# Side-chain edits to a nanobody against IraM

The starting design was a 123-residue nanobody modelled against the anti-adapter protein IraM of Enterobacteriaceae. All structures and binding outcomes were computed, and none was measured.

Target sequence: MEWSVENNLVCPTTGTAFALTSGAENLKFILWYKGDYFLRTGSVISPEDSGVLANGKKRNIKILHVFPYSNALWASFHNRIDCPGNGVVTINHCARQQQCVFTLCPYGARTVTG

Starting nanobody: EVQLVESGGGVVQPGGSLRLSCAASGFTVSIWLMYWYRQAAGIERELIASISREGIPFYVDSVKGRFTISRDNSENTMYLQMNSLRAEDTGLYYCAALRSLFNASPSSNGFYWGQGTLVTVSS

Structure prediction before any mutation:
């Protein structure tokens, strides 16, 4: 069964992320995960015996928990998480990298130190 | 065969306590994702609490601080300790389980469900 990623939230203080996913019959879940691969909008996730295929390749993704989707729950996560890249189309520089545990920004933003 | 059986529901006064049990068979509770849902009359089931495979609890705001989810791996059972109960907590309480996102069933909203246990909070 394949699931499409429709939206994302990066949690800079924990080094984890949330993905809003949709599957068959418009089932929607929020994945809370960590790893070395960021699930961008449009990513496709499918089952694998020893892990998760994302965009056709096995990725180091650990699913921490799964939540049924609701607008209220997603909004609650979004409002509690202070990452400048959440909710924007493109971010090139990030002023909050001192509060972020990611060494490489999942959104590809560069540090503003310089 | 996966089965979930809730128990421990009943009638209780406001401010009282109940402990719900969800006995599982056909899988190991520590390996699956486990949830408590509740359904008030005329309302769709709502998530109230869950426990991750690693034992990390989650609570919605309306029950946080009053309810505690736990599991006992030796009894293959999940529990919900409900304290400081209010009239709005009245409803059918369901346990639910999910092996993984990739095995979710579209017809059951992706979960295996118990039959429910009724909790009535009335003065």
């Amino acid at each position: 069964m394949e699931w499409s990623v429709e939206n994302n939230l990066v949690c800079p203080t924990t080094g984890t992320a949330f993905a809003l996913t949709s599957g068959a019959e418009n089932l929607k879940f929020i994945l809370w995960y960590k790893g070395d691969y960021f699930l961008r909008t449009g990513s496709v996730i499918s089952p694998e015996d020893s892990g998760v295929l994302a965009n056709g390749k096995k990725r180091n993704i650990k699913i921490l928990h799964v939540f049924p989707y609701s607008n209220a729950l997603w909004a609650s996560f979004h409002n509690r998480i202070d990452c400048p890249g959440n909710g924007v189309v493109t971010i090139n520089h990030c002023a909050r990298q001192q509060q972020c545990v990611f060494t490489l920004c999942p959104y590809g933003a560069r540090t503003v130190t310089g | 065969e996966v089965q979930l059986v809730e128990s421990g529901g009943g009638v209780v006064q406001p401010g009282g306590s109940l402990r719900l049990s969800c006995a599982a068979s056909g899988f190991t509770v520590s390996i699956w994702l486990m949830y408590w849902y509740r359904q008030a009359a005329g309302i769709e089931r709502e998530l109230i609490a869950s426990i991750s495979r690693e034992g990390i609890p989650f609570y919605v705001d309306s029950v946080k601080g009053r309810f505690t989810i736990s599991r006992d791996n030796s009894e293959n059972t999940m529990y919900l300790q409900m304290n400081s109960l209010r009239a709005e907590d009245t409803g059918l309480y369901y346990c639910a389980a999910l092996r993984s996102l990739f095995n979710a069933s579209p017809s059951s909203n992706g979960f295996y469900w118990g039959q429910g246990t009724l909790v009535t909070v009335s003065s």

Numbering runs sequentially along each chain, without an antibody scheme. Residues belong to the nanobody unless assigned to the target.

The nanobody lay across a target strand carrying His65, Val66, Phe67 and Pro68. Leu33 and Tyr35 of CDR1 joined Ser50 and Ser52 of CDR2 around target His65, while Phe58 met target Phe67, Leu73 and Phe77. CDR3 covered a largely hydrophobic surface that included target Trp3, Phe29 and Leu31, and framework Asp61 formed a salt bridge with target Arg80.

Each variant was built on, and compared with, the best design so far, called the template.

## Threonine in place of Ile31

The first variant put threonine in place of Ile31, a CDR1 residue with no lasting target contact. It ranked about level with the template in silico. Threonine did not engage the target either, which probably explained the indifference, and isoleucine stayed.

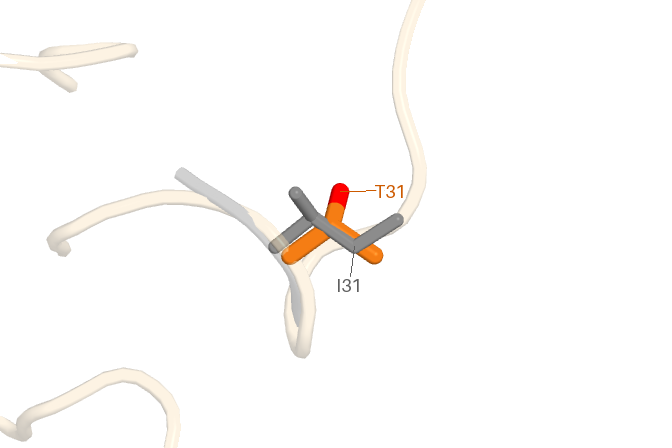
Threonine (orange) in place of Ile31 (gray), with no target residue, otherwise drawn in blue, near enough to appear. These views use one predicted model apiece and draw its polar contacts as dashes; the text goes by what most predictions agree on, which may be fewer bonds.

## Tyrosine in place of Leu33

Leu33 rested against target His65 and Val66. With tyrosine in its place, the variant outperformed the template by a wide margin in silico and became the new template. Tyrosine touched the same residues, so its broad ring or polar hydroxyl may have fitted this stretch of strand better.

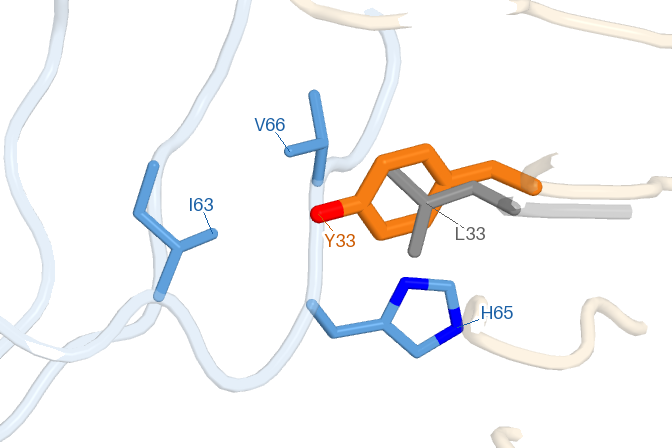
Tyrosine in place of Leu33, beside target Ile63, His65 and Val66.

## Phenylalanine in place of Tyr33

Phenylalanine in place of Tyr33 removed only the hydroxyl from the ring lying on target His65 and Val66. This variant underperformed in silico, and tyrosine was retained. The ring kept its partners and some packing appeared elsewhere, but Ser52 lost a backbone hydrogen bond to target His65. The hydroxyl seemed to matter, perhaps by helping to position its neighbours.

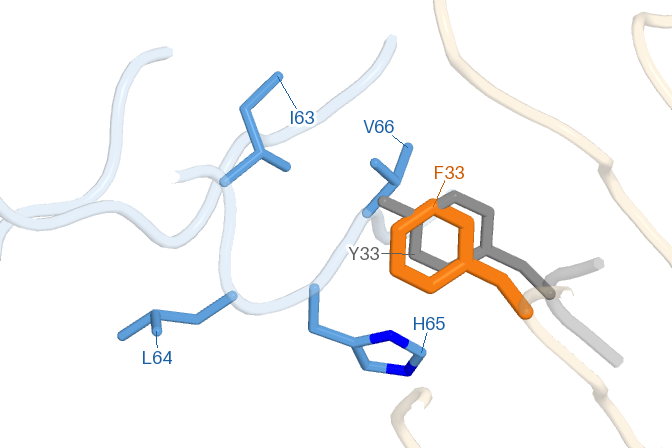
Phenylalanine in place of Tyr33, along target Ile63 to Val66.

## Leucine in place of Phe58

Leucine went in place of Phe58, whose ring nestled among target Phe67, Leu73 and Phe77. In silico, the variant greatly underperformed the template. Leucine still reached both target phenylalanines but not Leu73, suggesting that this patch needed a ring's size and shape as well as hydrophobicity.

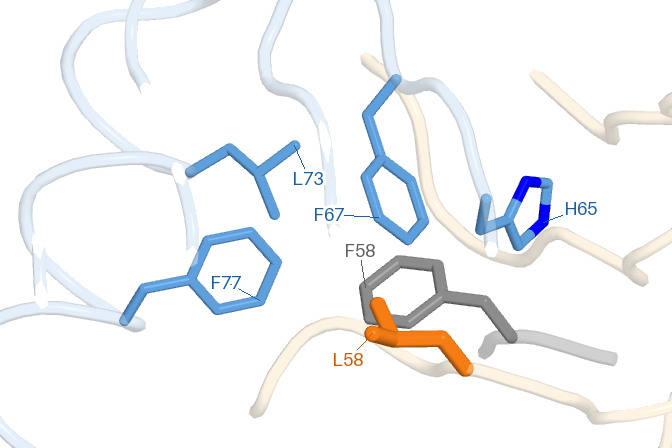
Leucine in place of Phe58, with target His65, Phe67, Leu73 and Phe77.

## Valine in place of Ser52

In the template, Ser52 hydrogen-bonded to the backbone of target Leu64 and met target His65 through packing and a backbone hydrogen bond. Valine in its place underperformed badly in silico. Both bonds disappeared, as did the contacts of Ile56 with target Trp32 and Pro106 with target Glu25. A branched, nonpolar side chain probably fitted poorly so near the strand.

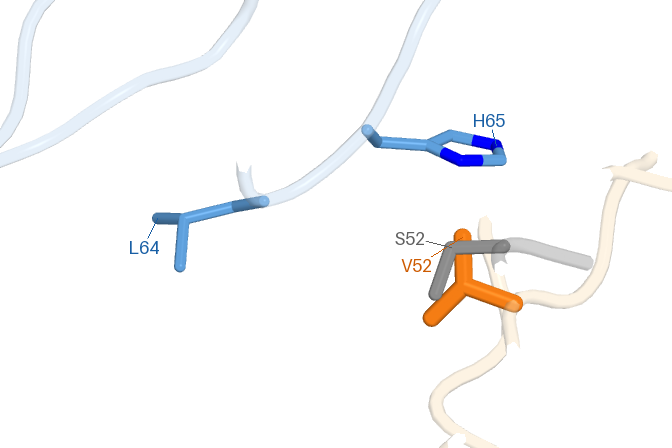
Valine in place of Ser52, next to target Leu64 and His65.

## Lysine in place of Phe58

Lysine in place of Phe58 again altered the residue facing target Phe67, Leu73 and Phe77. The variant underperformed heavily in silico. Lysine touched only target Phe67, while Ser52 lost its backbone bond to target His65 and Ile56 left target Trp32. A flexible, charged chain presumably could not cover the hydrophobic patch as the ring had.

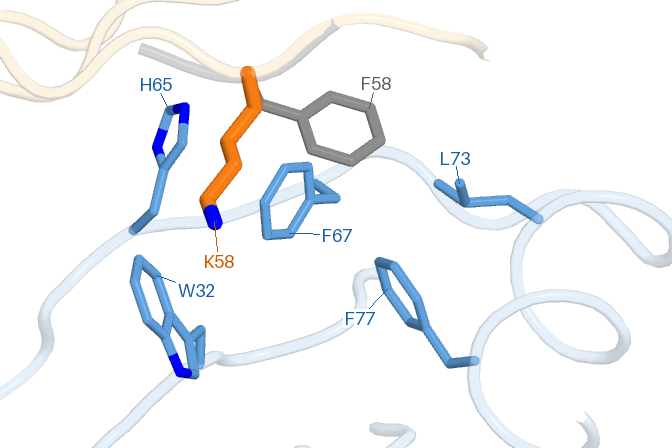
Lysine in place of Phe58, with target Trp32, His65, Phe67, Leu73 and Phe77.

## Valine in place of Ile56

Ile56 leaned on target Trp32, and valine in its place shortened the side chain by one carbon. The computed outcome was essentially unchanged, so the template stood. Valine made no steady contact and the backbone bond from Ser52 to target His65 lapsed, so neither interaction appeared decisive here.

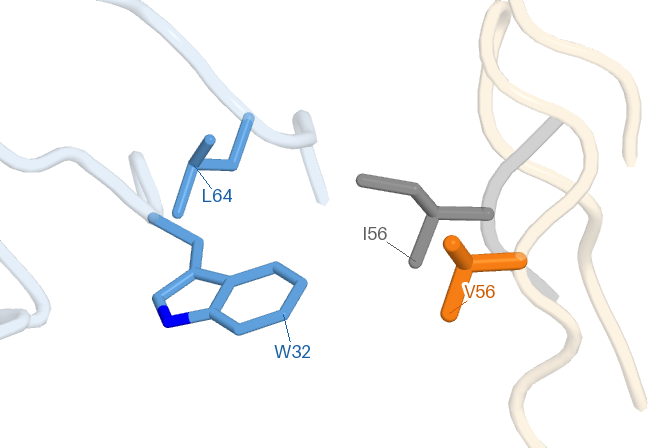
Valine in place of Ile56, near target Trp32 and Leu64.

## Tyrosine, leucine and tryptophan in place of Ser52, Ile56 and Ala104

This variant combined tyrosine in place of Ser52, leucine in place of Ile56 and tryptophan in place of Ala104. Serine had bonded to target Leu64 and His65, isoleucine had touched target Trp32, and alanine target Trp3. Together the edits underperformed in silico and were dropped.

Tyr52 lay against target Leu64 and His65 without hydrogen bonds, Leu56 had no stable partner, and Trp104 met target Met1, Leu27 and Phe29. Glu54 also lost its salt bridge to target Lys62. Lost polar contacts may have outweighed the new packing, though no single edit could be blamed.

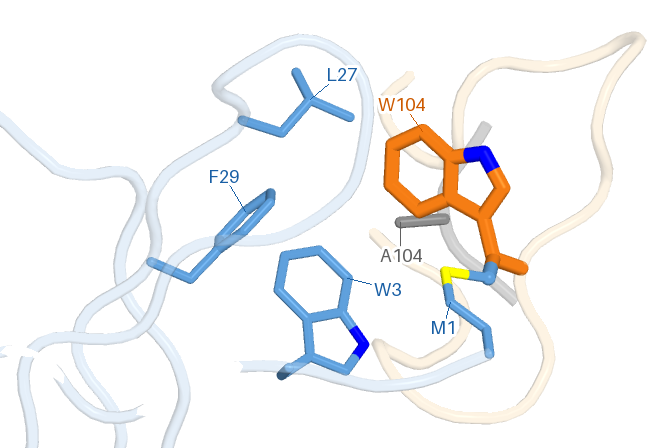
Tryptophan in place of Ala104, among target Met1, Trp3, Leu27 and Phe29.

## Serine in place of Phe102

In CDR3, serine went in place of Phe102, which touched target Trp3, Ser46, Pro47 and Val52. The variant outperformed the template in silico and was carried forward. Serine only grazed target Met1 and Pro47, so its contacts did not explain the gain. Framework Lys64 no longer sat near the like-charged target Arg80, hinting that the nanobody had settled differently.

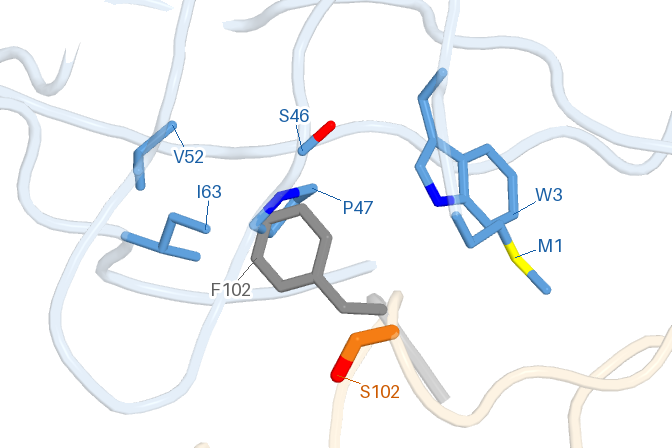
Serine in place of Phe102, with target Met1, Trp3, Ser46, Pro47, Val52 and Ile63.

## Valine in place of Ala104

Ala104 lay against target Trp3. Valine in its place roughly matched the template in silico and was not adopted. It added a contact with target Met1, and Leu98 reached target Val66, but Pro106 left target Ala24 and Glu25. These shifts may have cancelled out.

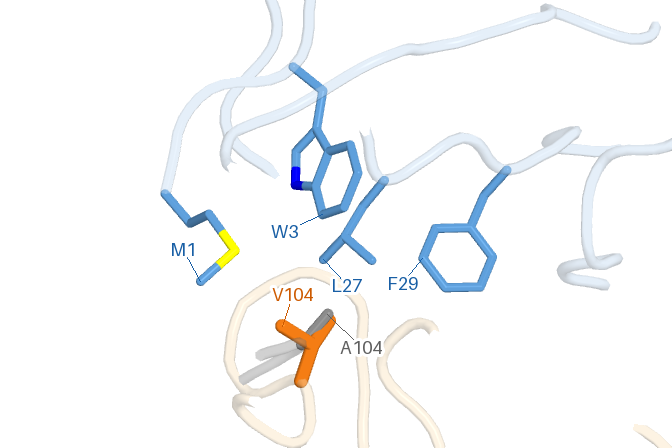
Valine in place of Ala104, near target Met1, Trp3, Leu27 and Phe29.

## Aspartate in place of Glu54

Aspartate in place of Glu54 shortened the acidic side chain paired with target Lys62. In silico it made little difference, and glutamate stayed. The salt bridge survived, suggesting that either length could deliver the charge.

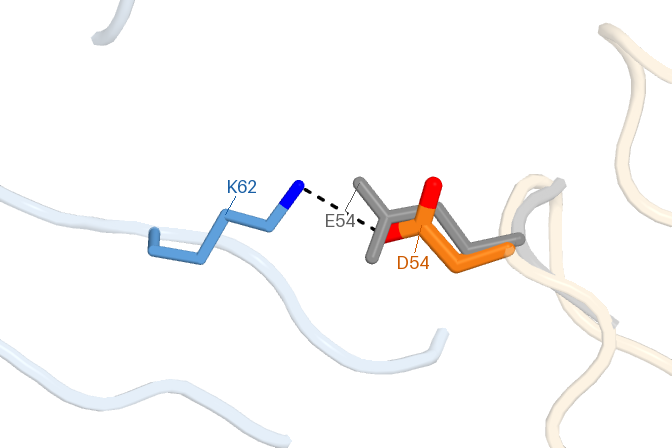
Aspartate in place of Glu54, opposite target Lys62.

## Alanine in place of Arg99

Arg99 of CDR3 formed a salt bridge with target Asp49. With alanine in its place, the variant underperformed the template by far in silico. Alanine did not engage the target, Ser52 lost its hold on target His65, and Leu47 parted from target Pro68. The charge pair may have steadied the wider interface.

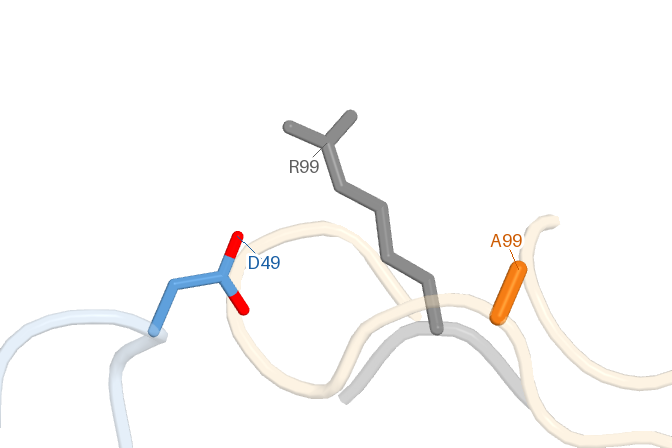
Alanine in place of Arg99, with target Asp49.

## Tryptophan in place of Phe111

Tryptophan in place of Phe111 enlarged the ring resting on target Phe29 and Pro68. The result underperformed severely in silico. Tryptophan kept both partners, but the backbone bonds of Ser52 to target His65 and Leu101 to target Trp3 were lost. The added bulk probably displaced the loops.

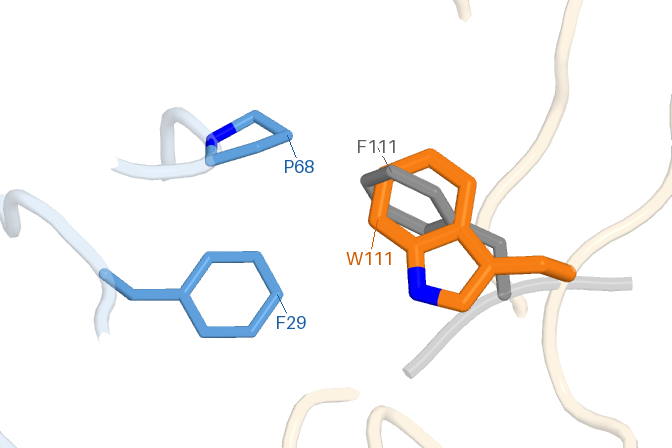
Tryptophan in place of Phe111, beside target Phe29 and Pro68.

## Glycine in place of Ser52

Glycine went in place of Ser52, which in this template lay against target His65 and bonded to it through the backbone. In silico, this variant greatly underperformed. That bond persisted, but the packing vanished, and losses elsewhere included the bond from Leu101 to target Trp3. Taken with valine, this suggested a need for a small polar side chain; glycine may also have loosened the loop.

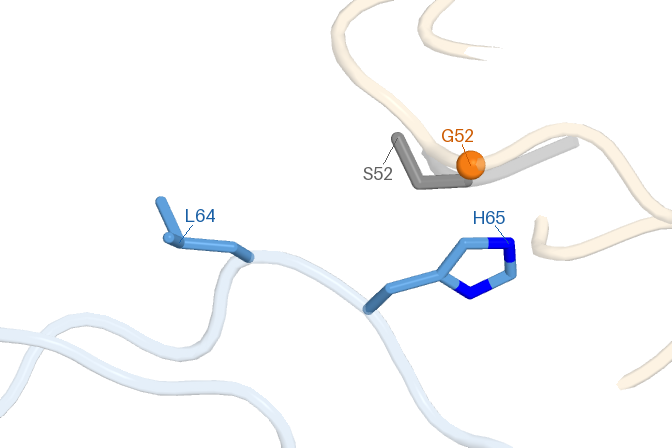
Glycine in place of Ser52, next to target Leu64 and His65.

## Isoleucine, valine and leucine in place of Pro57, Ala104 and Phe111

Isoleucine in place of Pro57 came with valine in place of Ala104 and leucine in place of Phe111. Proline had lacked a steady contact, alanine had touched target Trp3, and phenylalanine target Phe29 and Pro68. The combination outperformed the template in silico and replaced it.

Ile57 found no partner, Val104 touched target Met1 and Trp3, and Leu111 kept the ring's contacts. Leu98 and Leu101 both reached target Val66, while Leu47 and Pro106 gave up contacts. CDR3 may have seated better on the strand. Valine alone had been neutral, but the gain could not be assigned to any one edit.

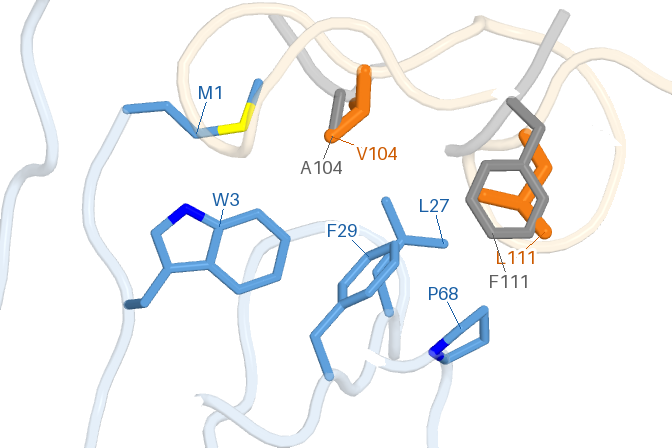
Valine in place of Ala104 and leucine in place of Phe111, with target Met1, Trp3, Leu27, Phe29 and Pro68.

## Threonine, aspartate and proline in place of Ile31, Glu54 and Ser105

This variant carried threonine in place of Ile31, aspartate in place of Glu54 and proline in place of Ser105. Of the old residues, only glutamate had a steady partner, target Lys62. The variant was on a par with the template in silico and was not kept. Aspartate preserved the salt bridge and the other two remained disengaged, which probably explained the tie, although Ile56 lost a backbone bond to target His65 and Leu98 left target Val66.

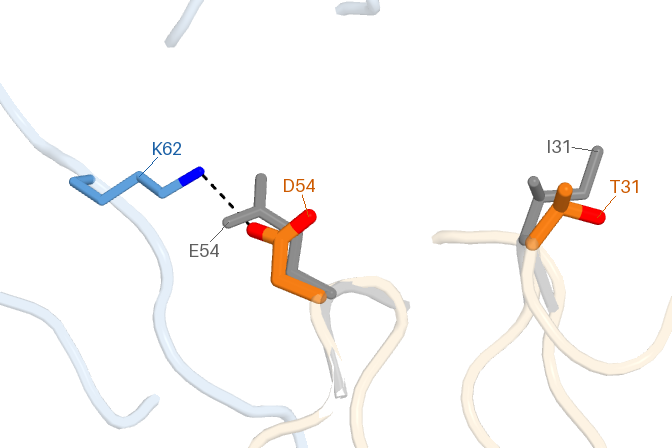
Aspartate in place of Glu54 and threonine in place of Ile31, with target Lys62.

## The resulting design

The best design carried Tyr33, Ile57, Ser102, Val104 and Leu111. It far outperformed the start in silico, and its interface was predicted with confidence.

Final sequence: EVQLVESGGGVVQPGGSLRLSCAASGFTVSIWYMYWYRQAAGIERELIASISREGIIFYVDSVKGRFTISRDNSENTMYLQMNSLRAEDTGLYYCAALRSLSNVSPSSNGLYWGQGTLVTVSS

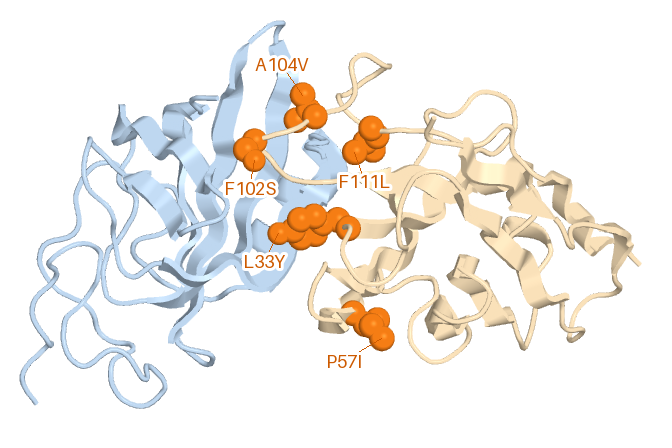
The final complex, with IraM pale blue, the nanobody pale orange and the side chains changed from the start as orange spheres.

## What IraM wants from a binder

The predictions favored a close fit to the target strand from Leu64 to Pro68. Tyrosine suited position 33 better than leucine or phenylalanine, and serine suited 52 better than valine or glycine, with Tyr35 and Ser50 adding hydrogen bonds. Position 58 did best with phenylalanine against target Phe67, Leu73 and Phe77; leucine and lysine were both costly.

In CDR3, the favored design covered target Trp3, Phe29, Val66 and Pro68 with aliphatic side chains at 98, 101, 104 and 111. Extra bulk was no sure benefit: the predictions argued against tryptophan at 111 and preferred serine to phenylalanine at 102.

Among charged residues, either acid served at 54 opposite target Lys62, and Asp61 paired with target Arg80. The predictions also favored keeping Arg99, although its salt bridge to target Asp49 was not among the final model's contacts.